# Designing a minibinder against a MarR family regulator

The surface this binder covers is mostly helical. It joins a stretch of charged and aromatic side chains near the target's N-terminus to a patch of leucine and tyrosine and a later, largely hydrophobic helix face. The target is a MarR family transcriptional regulator from Methanogenium, and the binder is a 63-residue helical miniprotein.

Target sequence: MRAEERDWQIYHIIAEKSEITVDEVCTMACTAKEVAEDSLERLQKYKLISRTGDTCAVKSIQEILIAAELERVMNDSPIYMENGVIKVHKESEDE

Starting binder sequence: SSEIEIIMEFAKDLPPEVQEKVIEMLENGVSLEEGRELLKQFDDEETAYRLMPILHLIMEMNQ

Nothing here is measured: all structures and outcomes are computed. Each variant is made from, and compared with, the working design, meaning the best design so far. Changes always refer to the binder.

1. What is the predicted effect of E9D with F42P on binding? Neutral. In the binder's first helix, Glu9 rests against target Leu65, which the shorter aspartate hardly reaches. The binder's loop residue Phe42 makes a backbone hydrogen bond to target Arg2, and proline keeps only a glancing contact. Neither interaction seems essential, and the starting design stays.

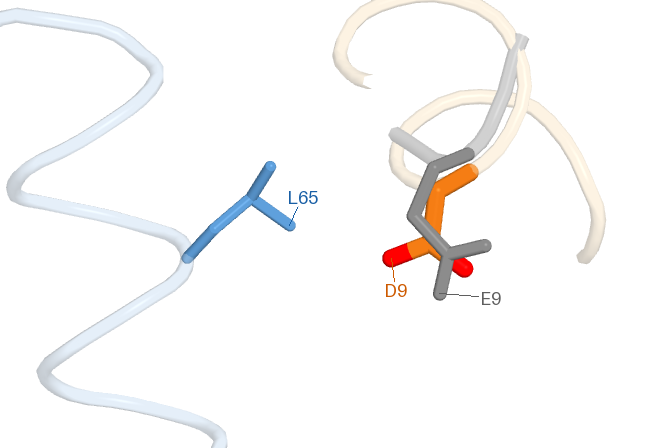
E9D beside target Leu65, with the old side chain in gray, the new one in orange and the target in blue. The close-ups each come from a single predicted structure, whose polar contacts are dashed; only those that persist from model to model count as bonds in the text.

2. Does E45D affect how the binder is predicted to bind? It doesn't appear to. Glu45, in the binder's fourth helix, lies against target Tyr46 and hydrogen-bonds to it. Aspartate gives up both contacts while staying near the like charge of target Glu4, which suggests that this link to the tyrosine contributes little. The change is not kept.

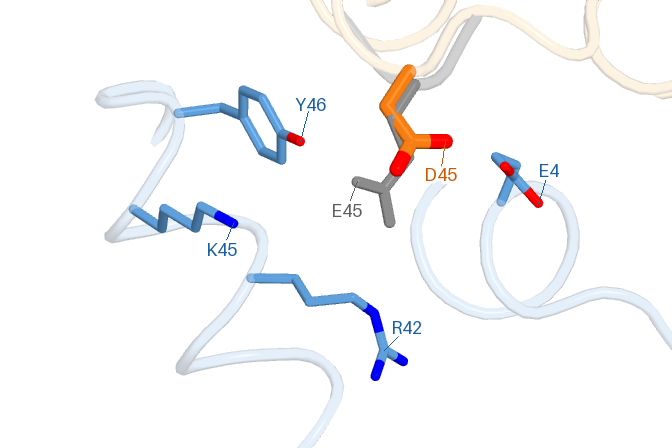
E45D with target Glu4, Arg42, Lys45 and Tyr46.

3. Is the K40R variant predicted to be the better binder? No, it is predicted to be comparable. Lys40, in the binder's third helix, touches target Glu5 and has a backbone hydrogen bond with target Arg2. Arginine, also long and positive, reproduces both contacts, so the tie is unsurprising. Lysine stays.

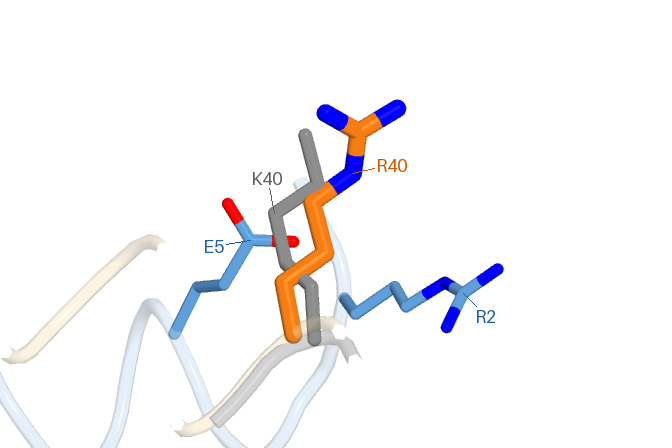
K40R with target Arg2 and Glu5.

4. With H56F, would the binder hold the target more firmly? No, about as firmly as before, by prediction. His56, in the binder's fourth helix, meets target Tyr11 and Ala15, and phenylalanine adds target His12. Elsewhere, binder Phe10 loses target Ile61, and binder Tyr49 loses target Leu43 and Leu48. Gain and losses may cancel, and histidine remains.

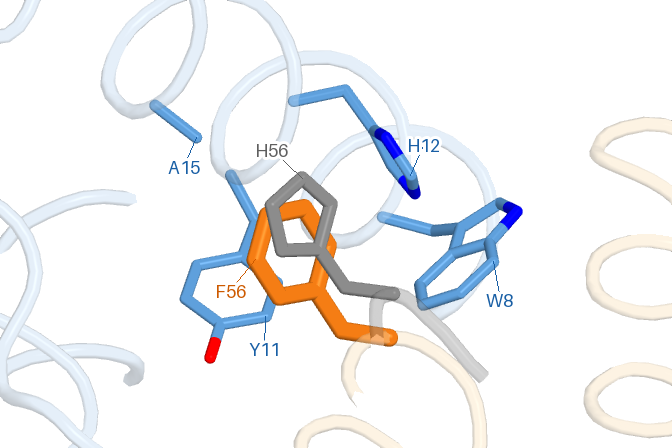
H56F with target Trp8, Tyr11, His12 and Ala15.

5. A colleague asks how Y49N with M59L compares with the working design; what is your opinion? It is predicted to bind far more poorly. In the binder's fourth helix, Tyr49 contacts target Glu4, Asp7, Leu43, Tyr46 and Leu48 and hydrogen-bonds to that aspartate, while Met59 lies on target Trp8 and His12. The variant cannot be placed reliably on the target, so its contacts are unknown. Losing the large ring is a plausible cause, but the two changes are not separated, and both are dropped.

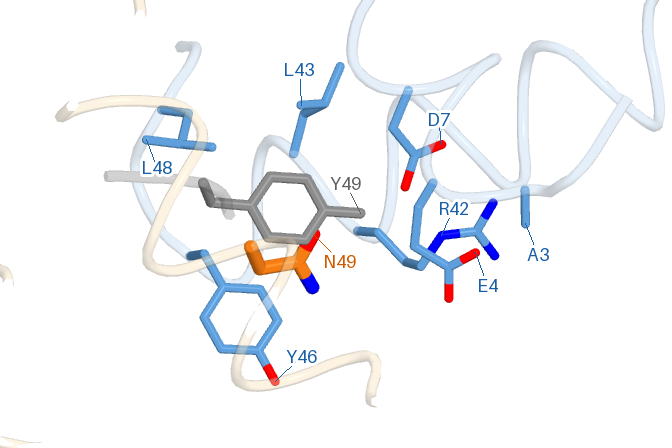
Y49N with target Glu4, Asp7, Leu43, Tyr46 and Leu48.

6. What, in brief, is the predicted effect of M52F on binding? Strongly positive. Met52, in the binder's fourth helix, sits among target Glu4, Asp7, Trp8, Tyr11 and Leu48. Phenylalanine leaves the glutamate, keeps the others and reaches target Leu43. A broad, rigid ring probably fills this aromatic and leucine-lined pocket better than a flexible chain does. This variant becomes the working design.

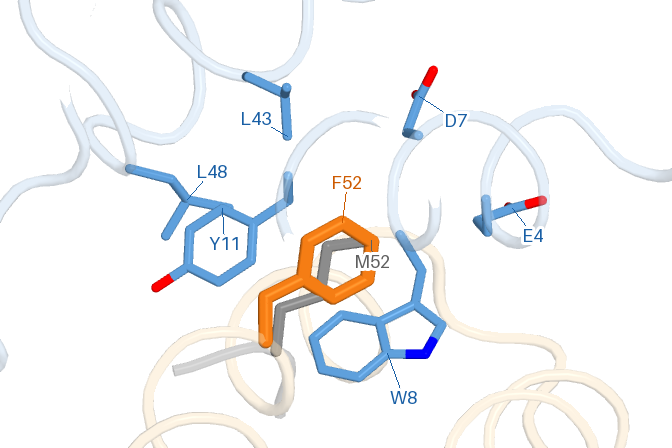
M52F with target Glu4, Asp7, Trp8, Tyr11, Leu43 and Leu48.

7. Do E46Q and F52H together affect binding? They seem to: predicted binding weakens greatly. Binder Glu46, in the fourth helix, leans on target Tyr46, which glutamine only grazes. Histidine at binder position 52 keeps target Trp8, Tyr11 and Leu48 but loses Asp7 and Leu43. Binder Lys40 gains a salt bridge to target Glu5, while the backbone bonds to target Arg2 and binder Ala48's contact with target Glu4 disappear. This pair alone cannot show which change is responsible, and neither is kept.

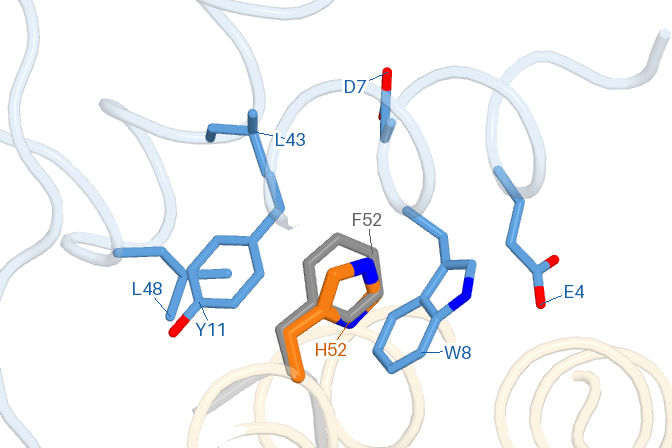
F52H with target Asp7, Trp8, Tyr11, Leu43 and Leu48.

8. Is the Y49F variant predicted to bind better than the working design? No, it is predicted to be worse. The ring still meets target Asp7, Leu43, Tyr46 and Leu48, and trades Glu4 for Arg42, but without the hydroxyl the hydrogen bond to Asp7 is gone. Binder Ala48 also parts from target Glu4. The hydroxyl probably anchors the ring at the acidic edge of the site, so tyrosine stays.

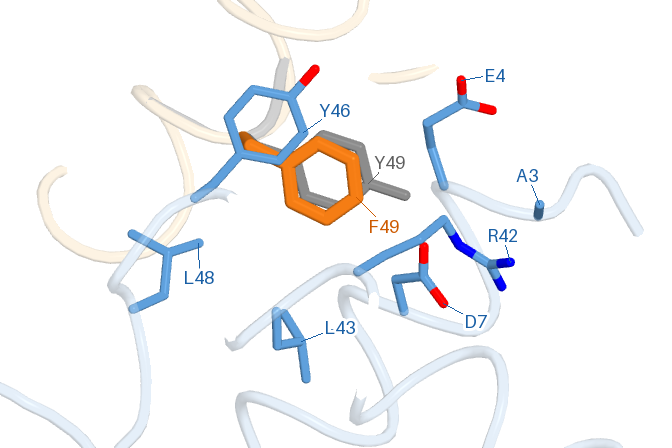
Y49F with target Glu4, Asp7, Arg42, Leu43, Tyr46 and Leu48.

9. Would a binder carrying F52R and P53Y grip the target more firmly? No, it is predicted to grip far less firmly. Binder Phe52 occupies its pocket, and the adjacent Pro53 fits against target Leu48, Ile61 and Ile64. No dependable bound arrangement emerges for the variant. Burying a charge could be costly, as could crowding a tyrosine into proline's small space, and both changes are discarded.

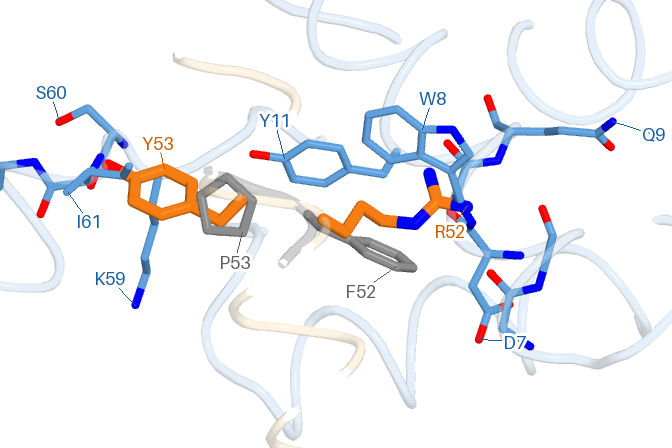
F52R and P53Y, laid onto the earlier design's pose, with target residues including Asp7, Trp8, Tyr11 and Ile61.

10. My colleague wonders how F52H fares alone; what would you say? It is predicted to bind much more weakly. The contacts with target Asp7 and Leu43 are again lost, with the same shifts around target Arg2, Glu4 and Glu5 as in variant 7. Histidine is therefore enough for a large loss without E46Q, probably because it is smaller and more polar than this pocket prefers. The binder keeps Phe52.

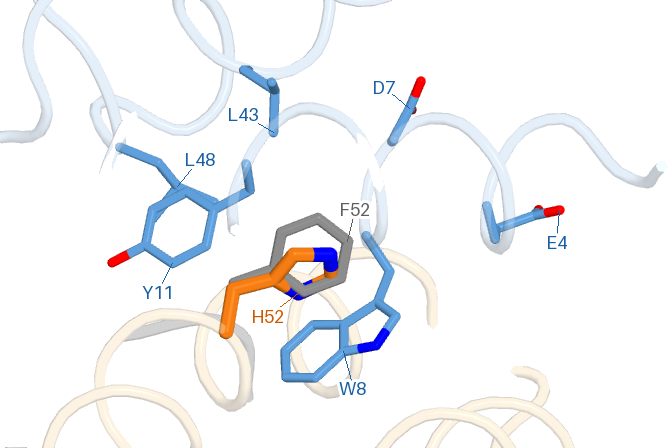
F52H among target Glu4, Asp7, Trp8, Tyr11, Leu43 and Leu48.

11. How do L32E and L55V together affect predicted binding? Neutrally. Leu32, in the binder's third helix, covers target Trp8 and His12 and has a backbone hydrogen bond with the tryptophan. Glutamate preserves all of this, perhaps using its methylene groups for the packing. In the fourth helix, valine touches target Trp8 as binder Leu55 does. The backbone bonds to target Arg2 and binder Arg36's packing against target Glu5 vanish at no evident net cost. The working design is unchanged.

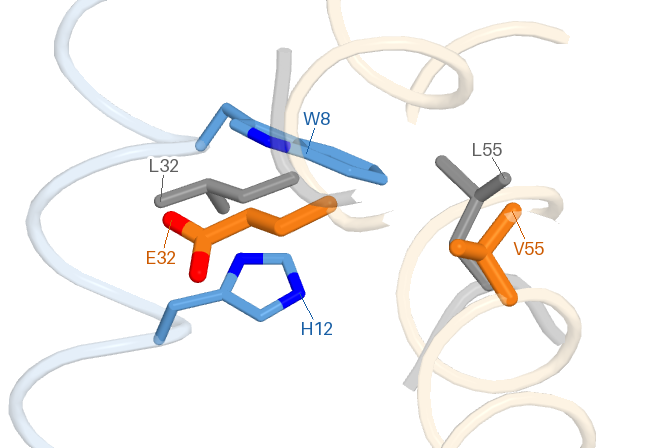
L32E and L55V with target Trp8 and His12.

12. Does pairing L32T with K40Q alter binding? It seems to: modelled binding falls sharply. Threonine scarcely reaches target Trp8 and His12 and lacks the backbone bond that binder Leu32 makes. Glutamine keeps the bond to target Arg2 but leaves Glu5, and binder Arg36 comes away from target Trp8. Uncovering the tryptophan is a reasonable explanation, although neither change is tested alone. Both are set aside.

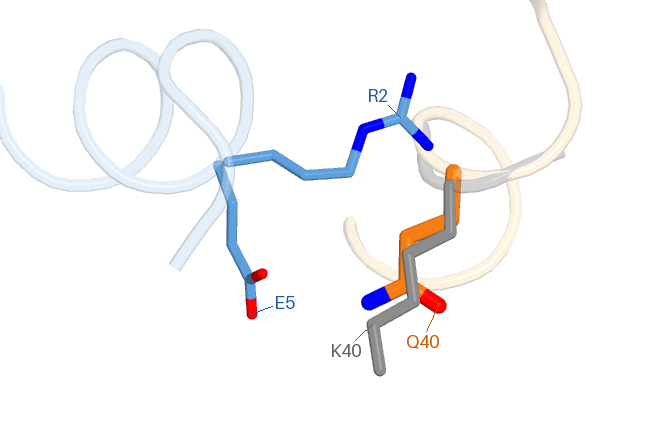
K40Q with target Arg2 and Glu5.

13. Is the variant with F10V and I54V predicted to be the stronger binder? No, it is predicted to be weaker. Phe10, in the binder's first helix, spans target Ile61, Ile64 and Leu65, and valine misses Ile64. Binder position 54, in the fourth helix, only brushes target Ile61 with either side chain. Binder Lys12 also comes near the like charge of target Arg72, and binder Arg36 loses target Trp8. Thinner hydrophobic cover may account for the result, but the cause is not isolated. Neither change is retained.

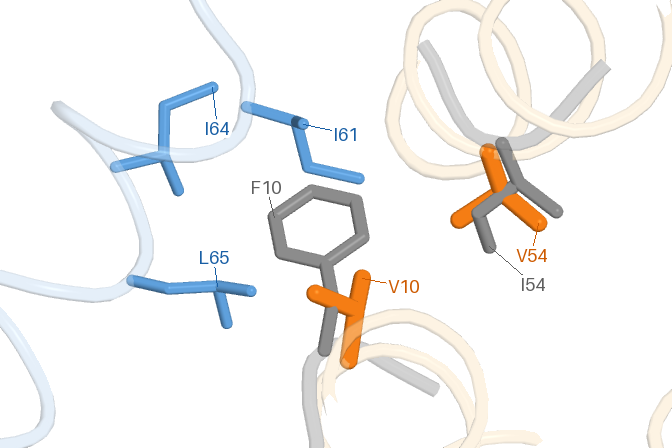
F10V and I54V with target Ile61, Ile64 and Leu65.

14. Would F52V give the binder a firmer hold? No, the predicted hold is far weaker. Valine retains target Trp8, Tyr11 and Leu48 but not Asp7 or Leu43. Binder Ala48 and His56 lose target Glu4 and Ala15 respectively, and the salt bridge to target Glu5 passes from binder Arg36 to Lys40. Hydrophobicity alone seems insufficient without the reach of phenylalanine, which stays.

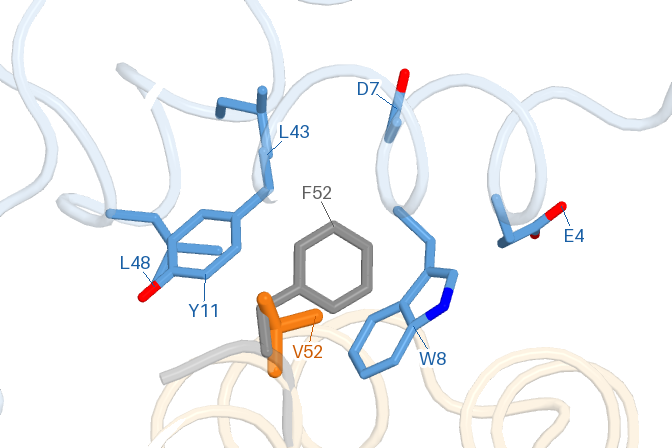
F52V with target Asp7, Trp8, Tyr11, Leu43 and Leu48.

15. A colleague would value your view on M59N; how does it compare with the working design? It is predicted to bind more poorly. Binder Met59, late in the fourth helix, rests on target Trp8, whereas asparagine finds no lasting contact with the target. A short polar side chain seems ill suited to covering the indole ring, and methionine is kept.

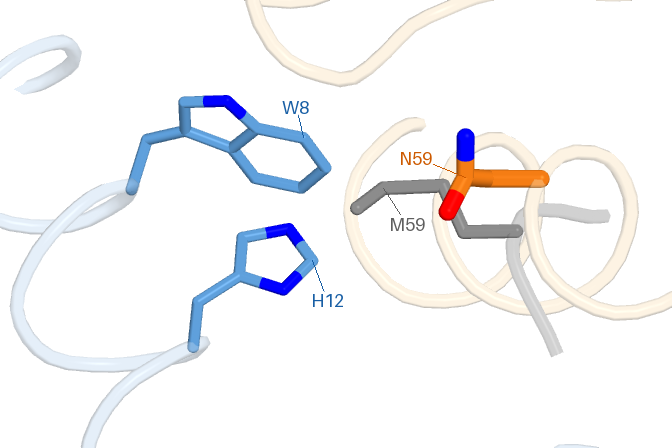
M59N with target Trp8 and His12.

16. What is the predicted effect of R36S with L55M? Positive. Arg36, in the binder's third helix, lies against target Glu5 and Trp8 and forms a salt bridge with the glutamate, while serine hardly touches either. Methionine at binder position 55 contacts target Trp8, as leucine does. These contacts do not explain the gain, and neither change can be credited alone. Both enter the working design.

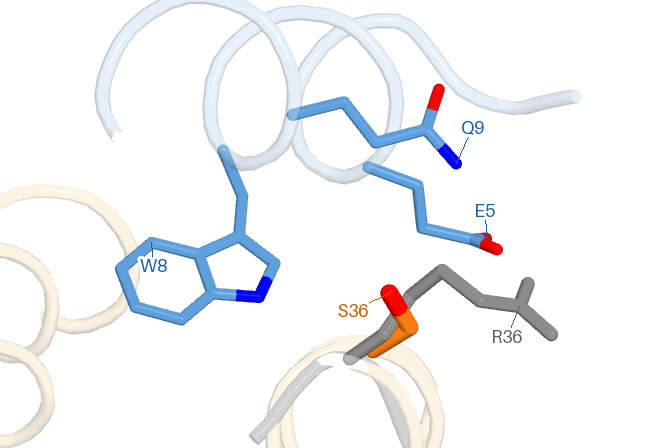
R36S with target Glu5, Trp8 and Gln9.

17. Does L39Q make a difference to binding? It seems to: predicted binding weakens. Leu39, in the binder's third helix, sits against target Glu5 and Trp8. Glutamine leaves both and only skims target Arg2 and Glu4. Binder Lys40 also loses its backbone bond to target Arg2, and binder Ala48 its contact with target Glu4. A nonpolar side chain probably suits this spot beside the tryptophan, so leucine remains.

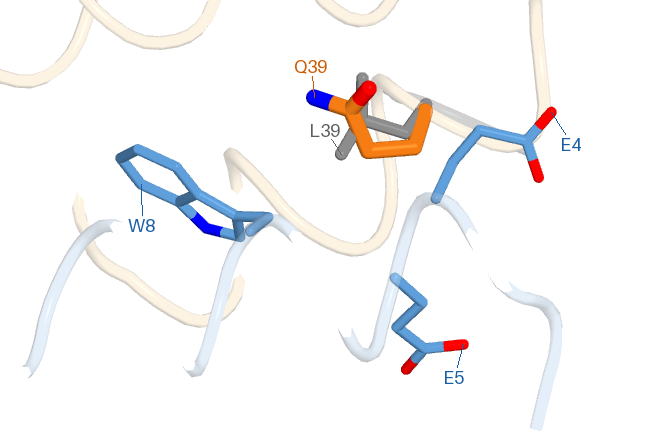
L39Q with target Glu4, Glu5 and Trp8.

18. Is the variant with K40R and E45M predicted to be the better binder? No, the prediction is comparable. Arginine keeps lysine's contacts and adds a salt bridge to target Glu5. Methionine exchanges glutamate's hydrogen bond and packing with target Tyr46 for contact with target Glu4, which binder Ala48 no longer touches. These effects may be small or may offset each other, and neither change is adopted.

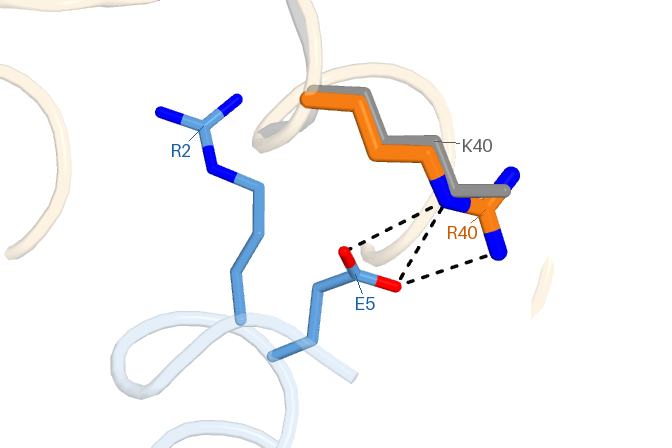
K40R beside target Arg2 and Glu5.

The best design overall carries R36S, M52F and L55M. It is predicted to bind far better than the starting design, and its interface is modelled with confidence.

Final binder sequence: SSEIEIIMEFAKDLPPEVQEKVIEMLENGVSLEEGSELLKQFDDEETAYRLFPIMHLIMEMNQ

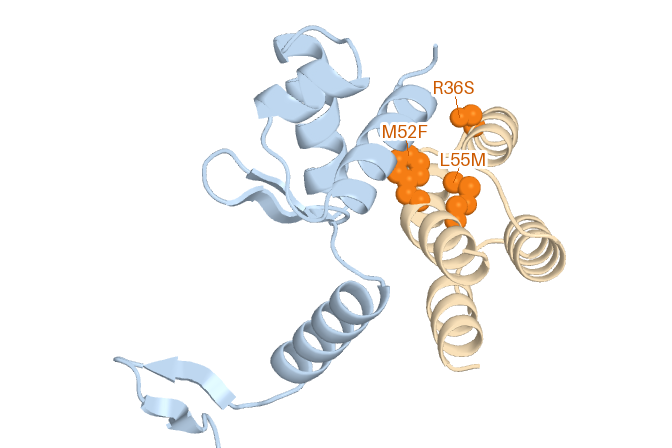
The final complex, with the target in pale blue, the binder in pale orange and the side chains changed by R36S, M52F and L55M as orange spheres.

What does this target want from a binder? The predictions favor an aromatic center on the binder's fourth helix. Phenylalanine at position 52 reaches across target Asp7, Trp8, Tyr11, Leu43 and Leu48, and tyrosine at 49 combines broad packing with a hydrogen bond to target Asp7. They also favor nonpolar cover around target Trp8, from leucine at binder position 39 and methionine at 59, along with a side chain at 32 that reaches the ring, as leucine and glutamate do. Methionine at 55 and serine at 36 are supported as a pair. Binder Phe10 and Pro53 cover the hydrophobic patch around target Ile61 and Ile64, though the evidence for keeping them comes from paired changes.

The predictions argue against histidine or valine at binder position 52, against removing the hydroxyl at 49, and against glutamine at 39 or asparagine at 59. They also disfavor the pairs F52R with P53Y, Y49N with M59L, L32T with K40Q, and F10V with I54V. Binder positions 9, 42, 45 and 56 tolerate the substitutions tried, and an added salt bridge at the rim brings no evident gain. Filling the central pocket and keeping the target's tryptophan covered appear to matter most for predicted binding.